The target was a PPE domain-containing protein from Carbonactinospora thermoautotrophica, possibly just one domain of it. The site lay on its helices and combined polar side chains with small residues and a few hydrophobic ones.

Target sequence: MVSREDHIRMWQEIHAGDPMRINSAGSGWNQLANDYAIVAARLREEIAKSAHVWQGQAAEEFRAELSKLEQRTRGFIEQASGFGEVMFALAKALGEAQSRMPEVPPERNIFQEGYAEAKEFVTGE

Starting binder, a nanobody: QVQLVESGGGSVQPGGSLRLSCVVSGYTPNIVQMGWFRQVPGKGLEWVSGINVRYGITYYADSVKGRFTISQDNAKNTVYLQMNSLKPEDTAMYYCAALEVNFGSGSVTIYWGKGTQVTVSS

Predicted starting complex, target first:
Amino acid sequence: MVSREDHIRMWQEIHAGDPMRINSAGSGWNQLANDYAIVAARLREEIAKSAHVWQGQAAEEFRAELSKLEQRTRGFIEQASGFGEVMFALAKALGEAQSRMPEVPPERNIFQEGYAEAKEFVTGE
Amino acid sequence: QVQLVESGGGSVQPGGSLRLSCVVSGYTPNIVQMGWFRQVPGKGLEWVSGINVRYGITYYADSVKGRFTISQDNAKNTVYLQMNSLKPEDTAMYYCAALEVNFGSGSVTIYWGKGTQVTVSS
């Protein structure tokens, strides 16, 4: 179970976030997906080239291994694209929340109220 | 079926500009990115620029930052690449690509256009 202090710390870490930096992280994941697309295209090209000039059981086993690698590369494309989509959605949600929050007392008031109460107790008002 | 048709290539002098267009037919909601790749004869494919189609977030290879701009038409069936301050090293066949990801099935499809030639020479 997450403690009250852990919730406050997580809130502070979220509100230290910058939607533009989160968008940049999403763009990085999308750029990585594009790099994997190049690898997938290269693997398909090499498989096709080898089929024209190299035959036999060893050739078929080699092409099967390249096809497995191409398939794994496509799996990475899916994952990187998914992380990008999540980051963009988070950046949008965070930006909207931050737009509303400048008019709401920050959660730091709860933390500072506890500190102020403790201080008054010690000093006797 | 998703089909991509590039246009706008041609010959220009160094420092010139061109705008490439990529018209998409058969668009599906599972297309998450569109972008441009290029290939110099005898060399490998190089990624140039991309756009996340849902959020409009753009990104660029270091070699083209500040000179190239990718954009998406409001009709959402066309992606553009505005190429300014062109250099001889930008000479290549330029391909439009679309990345389709079905997150439910995990399947990935990459659609490639046939390419449009850009030549930058004195």

Numbering runs sequentially along each chain, not by an antibody scheme, and all mutations were in the binder. Every structure and outcome here was computed, and none was confirmed by experiment.

At the start, the binder's CDR1 and framework met the target around Asn30, Asn34 and Ile38. CDR2 reached target Glu85 and Phe88, while CDR3 lay along the stretch from target Arg74 to Glu85.

## Step 1: Positions 52, 59 and 110

In the Asn52→Gly + Tyr59→Phe + Ile110→Val variant, predicted recognition was far poorer than in the starting design. Asn52 in CDR2 had hydrogen-bonded to target Glu85, Tyr59 had rested on target Ser27, Asn30 and Gln31, and Ile110 in CDR3 had touched target Ala37. All three side chains shrank, and no reliable pose emerged to show which loss mattered.

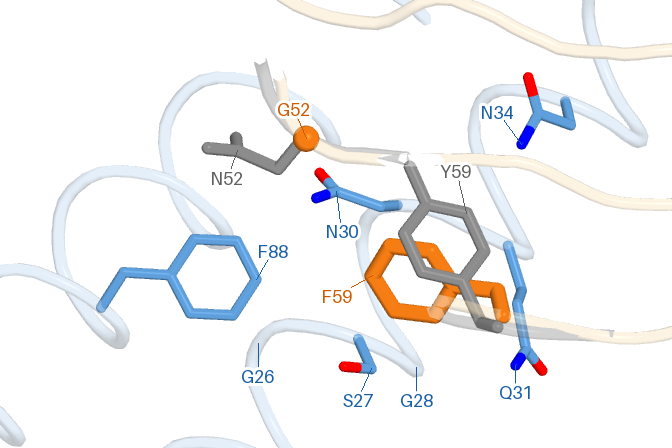
Tyr59→Phe and Asn52→Gly are overlaid on the earlier pose near target Asn30 and Phe88, with old side chains gray, new ones orange and target residues blue. In every panel, a dashed line is a polar contact in that particular model; the text counts only contacts that most of the models share.

## Step 2: Positions 33, 55 and 110

Gln33→Tyr + Tyr55→Glu + Ile110→Leu was predicted to reduce affinity sharply, leaving the placement uncertain. Gln33 in CDR1 had hydrogen-bonded to target Asn30 and Asn34, and Tyr55 in CDR2 had covered target Phe88 and Ala89. Glutamate seemed ill suited to that nonpolar patch, but its effect was not isolated.

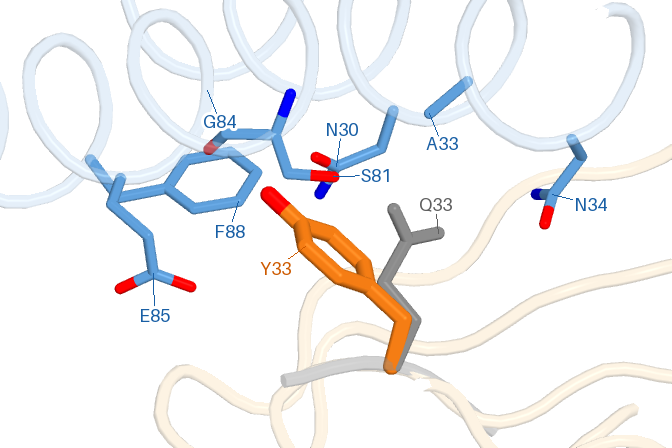
Gln33→Tyr is overlaid on the earlier pose near target Asn30 and Asn34.

## Step 3: Position 32

In the Val32→Thr variant, the modelled interaction was strengthened, making it the current lead. This CDR1 residue only grazed target Ser81 and Glu85, before and after. A hydroxyl may suit those polar neighbors better than a methyl, though no new contact explained the gain.

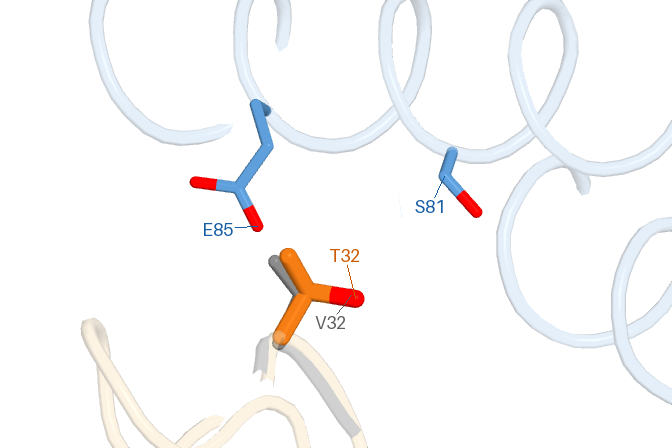
Val32→Thr is shown beside target Ser81 and Glu85.

## Step 4: Position 101

With Val101→Ile, predicted affinity fell steeply from that of the current lead. Val101 in CDR3 had pressed against target Glu78, whereas the variant could not be placed reliably. There may have been no room for an extra carbon.

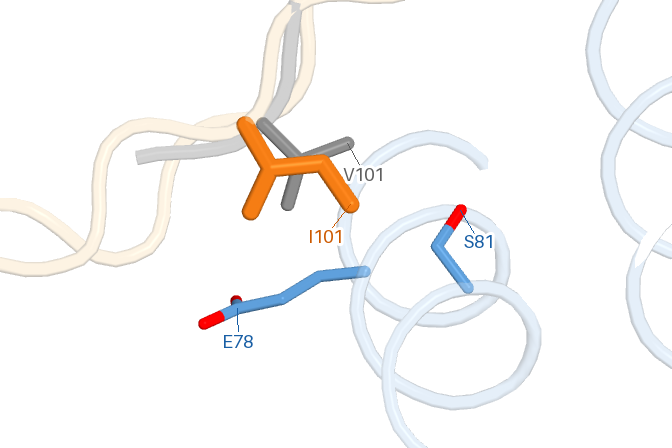
Val101→Ile is overlaid on the earlier pose near target Glu78 and Ser81.

## Step 5: Positions 32, 52 and 54

For Thr32→His + Asn52→Leu + Arg54→Asn, computed recognition was much poorer, with no dependable pose. In the current lead, target Glu85 took a hydrogen bond from Asn52 and a salt bridge from Arg54 in CDR2. Leucine could not donate that bond and asparagine carried no charge, though the larger histidine may also have contributed.

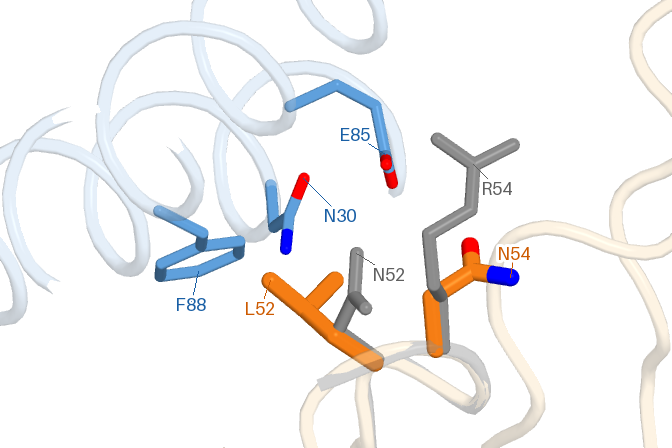
Asn52→Leu and Arg54→Asn are overlaid on the earlier pose near target Glu85 and Phe88.

## Step 6: Position 54

Arg54→Ser alone was predicted to lower affinity greatly, and the pose became uncertain. Serine, like the asparagine before it, was too short and uncharged to replace the salt bridge to target Glu85, suggesting that this charge pair anchored CDR2.

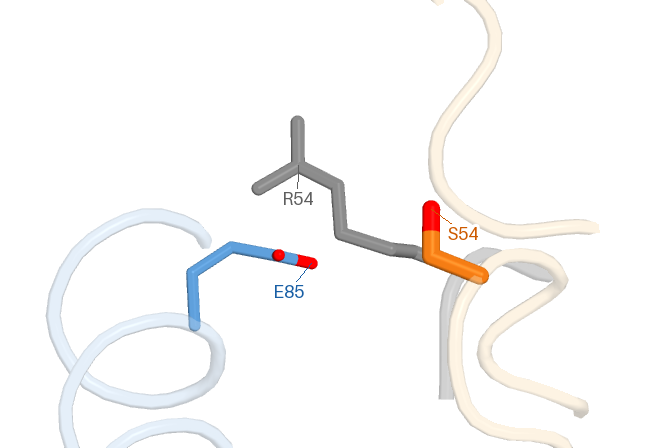
Arg54→Ser is overlaid on the earlier pose near target Glu85.

## Step 7: Position 108

In the Val108→Thr variant, the modelled interaction was severely weakened and no convincing pose remained. Val108 in CDR3 had nestled against target Arg74, Ile77 and Glu78, with a backbone hydrogen bond to Arg74. The swap that helped at position 32 here probably put a hydroxyl where nonpolar packing was needed.

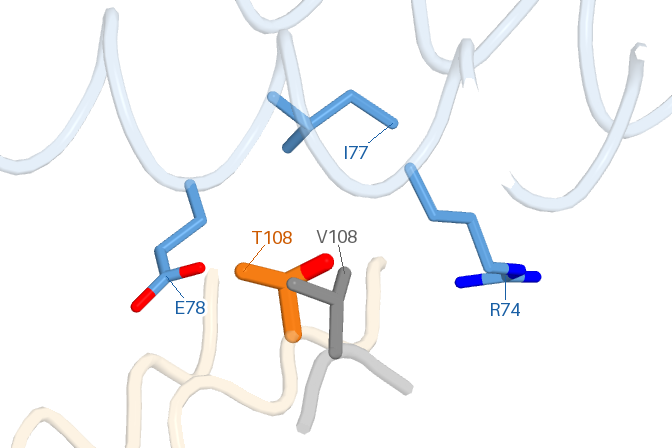
Val108→Thr is shown with target Arg74, Ile77 and Glu78.

## Step 8: Position 103

Phe103→Leu brought a large fall in predicted affinity. The CDR3 ring had lain across target Glu78, Ser81, Gly82 and Glu85, but the variant adopted a different pose, with leucine against target Glu96, Ser99 and Arg100. Glycine leaves a shallow opening on a helix, which a flat ring probably covered better.

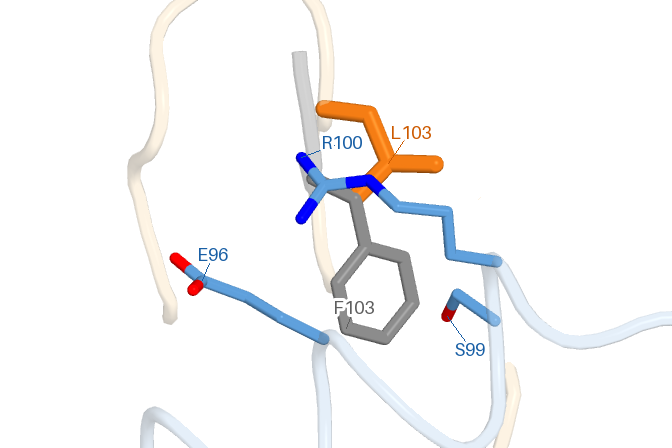
Phe103→Leu is shown near target Glu96, Ser99 and Arg100, with the old binder overlaid on the new pose.

## Step 9: Positions 33, 55 and 106

In the Gln33→Leu + Tyr55→Met + Gly106→Asn variant, predicted recognition was far below the current lead's, without a trustworthy pose. The mutations removed the amide that bonded to target Asn30 and Asn34, took the ring off target Phe88, and added bulk where CDR3 skimmed target Glu78. Any of these could have been responsible.

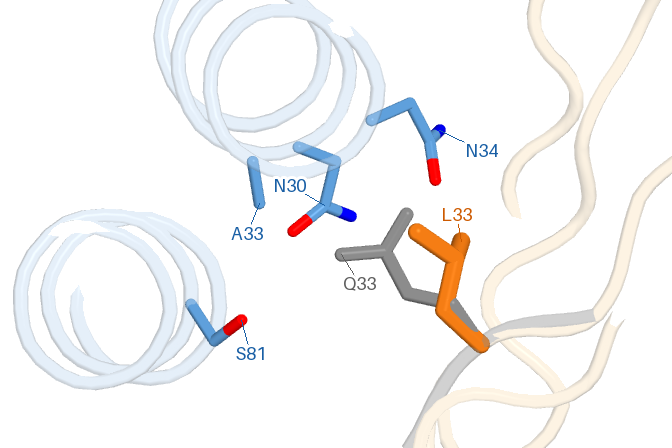
Gln33→Leu is overlaid on the earlier pose near target Asn30 and Asn34.

## Step 10: Position 57

Ile57→Arg was predicted to cut affinity heavily. Ile57 in CDR2 had leaned on target Phe88, and the variant found no clear placement. A long, charged side chain probably fitted this hydrophobic contact badly.

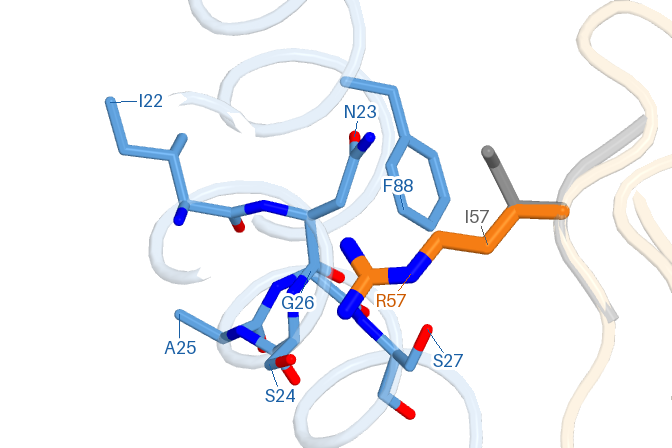
Ile57→Arg is overlaid on the earlier pose near target Asn23, Ser27 and Phe88.

## Step 11: Position 110

With Ile110→Leu alone, the computed interaction was greatly weakened and the pose was unresolved. Isoleucine had packed against target Ala37. Leucine is equally large and nonpolar but branches farther from the backbone, so shape appeared to matter. This mutation might by itself have accounted for step 2.

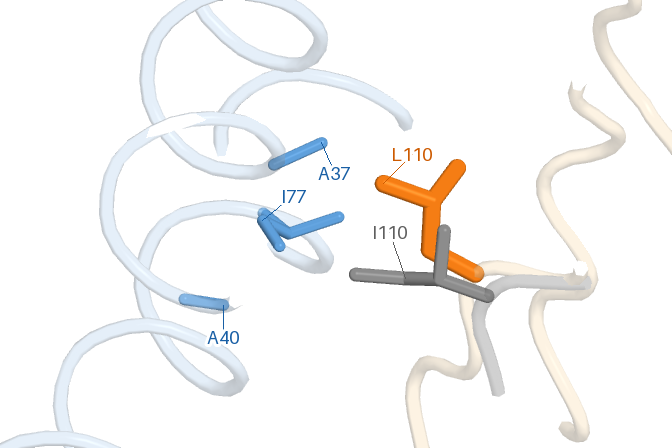
Ile110→Leu is overlaid on the earlier pose near target Ala37 and Ile77.

## Step 12: Position 103

Through Phe103→Val, predicted affinity dropped steeply, and no credible pose was found. Neither valine nor leucine had replaced the ring over target Ser81 and Gly82, so hydrophobicity alone seemed insufficient.

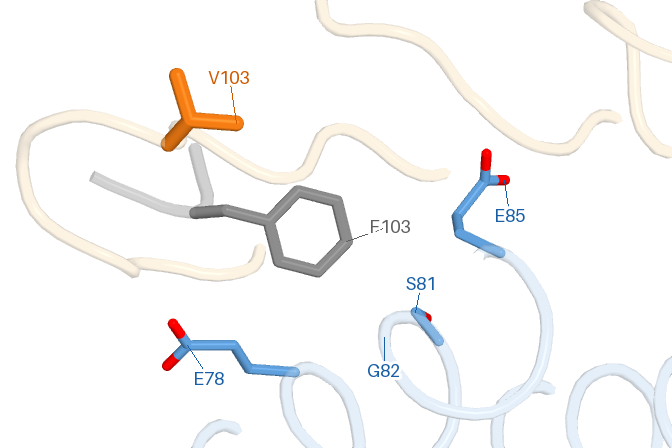
Phe103→Val is overlaid on the earlier pose near target Glu78, Ser81, Gly82 and Glu85.

## Step 13: Position 33

In the Gln33→Val variant, modelled recognition was much poorer and the placement doubtful. Valine could not hydrogen-bond to target Asn30 or Asn34. Together with the tyrosine and leucine variants, this suggested a need for glutamine's flexible reach and amide tip.

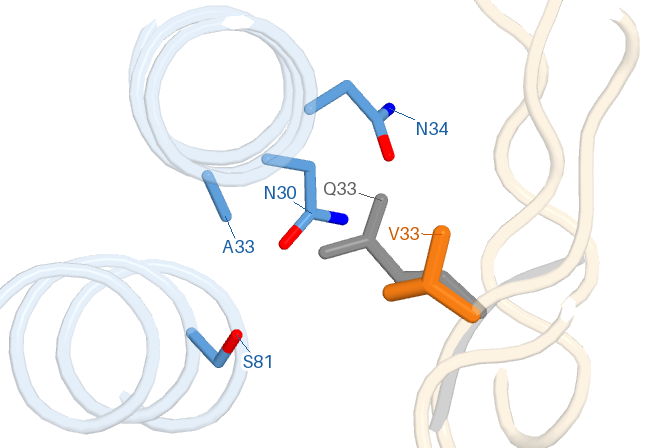
Gln33→Val is overlaid on the earlier pose near target Asn30 and Asn34.

## Step 14: Positions 57, 99 and 102

Ile57→Val + Leu99→Ile + Asn102→Arg was predicted to enhance affinity greatly, and became the current lead, retaining Thr32. Val57 kept the contact with target Phe88. In CDR3, position 99 switched from target Ile77 to Ala33, while Arg102, like asparagine, only brushed target Glu78.

Elsewhere, binder Tyr55 reached target Lys92, the backbone of binder Gly104 bonded to target Glu78, and binder Gln33 lost a hydrogen bond to target Asn30. The loops may have settled more snugly, and arginine may have suited the nearby acid, but no single mutation could be credited.

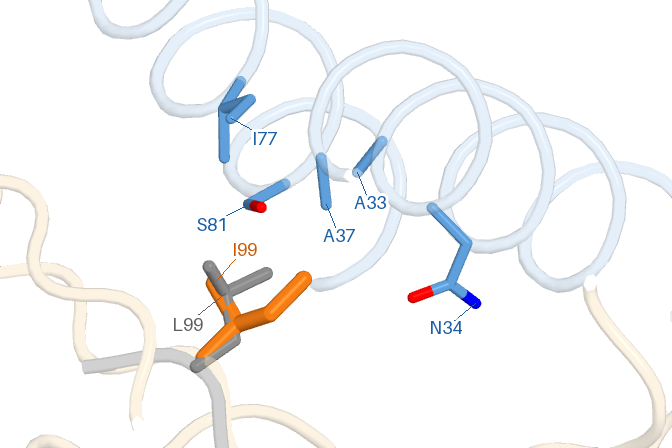
Leu99→Ile is shown with target Ala33, Ala37 and Ile77.

## Step 15: Positions 59, 106 and 110

In the Tyr59→Asn + Gly106→Ile + Ile110→Arg variant, the predicted interaction was drastically weakened, with no reliable pose. In the current lead, Tyr59 hydrogen-bonded to target Asn30, the Gly106 backbone bonded to target Glu78, and Ile110 touched target Ala37 and Ile77. Lost ring packing, a crowded loop and charge on a nonpolar patch were all plausible causes.

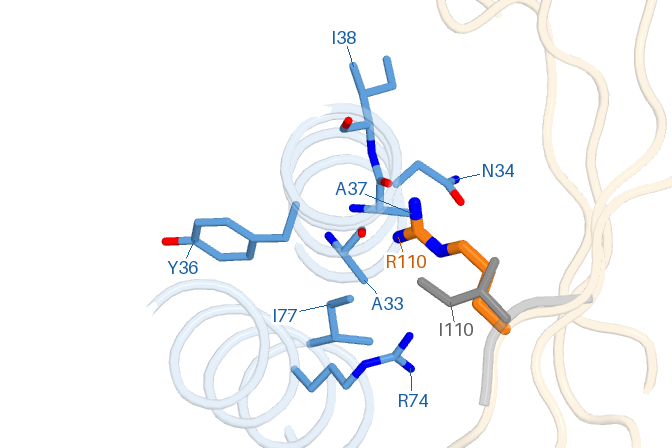
Ile110→Arg is overlaid on the earlier pose near target Ala37 and Ile77.

## Step 16: Position 106

With Gly106→Ala, computed affinity fell, though less severely. The backbone hydrogen bond to target Glu78 survived, so the contacts did not explain the decline. Since the asparagine and isoleucine variants had also lost, the loop may have needed glycine's flexibility.

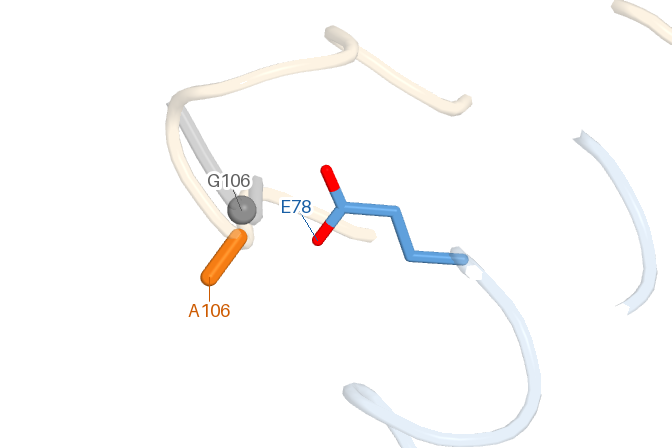
Gly106→Ala is shown beside target Glu78.

## What the predictions favored

The best design came from step 14 and carried Val32→Thr + Ile57→Val + Leu99→Ile + Asn102→Arg. It had a confidently modelled interface and far better predicted binding than the start.

Final sequence: QVQLVESGGGSVQPGGSLRLSCVVSGYTPNITQMGWFRQVPGKGLEWVSGINVRYGVTYYADSVKGRFTISQDNAKNTVYLQMNSLKPEDTAMYYCAAIEVRFGSGSVTIYWGKGTQVTVSS

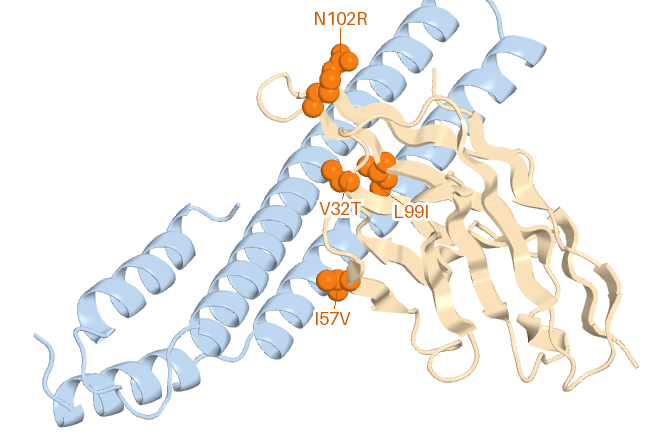
The final complex is shown with the target pale blue, the binder pale orange and side chains that differ from the start as orange spheres.

The predictions favored specific polar partners: binder Gln33 for target Asn30 and Asn34, and binder Arg54, alongside Asn52, for target Glu85. They favored a ring at binder position 103 over target Gly82, valines at 101 and 108 against target Glu78, and isoleucine at 110 against target Ala37 and Ile77. Glycine was preferred at 106, and a compact hydrophobic residue at 57 against target Phe88. Binder Tyr55 and Tyr59 also lined the interface, as did framework Phe37 and Trp47, but none was tested alone.

The gains came with threonine at the interface edge and with the combination of Val57, Ile99 and Arg102. The changes to avoid were removing polar partners, putting charge or hydroxyls into nonpolar contacts, and reshaping closely fitted side chains at 101, 103 and 110, even conservatively.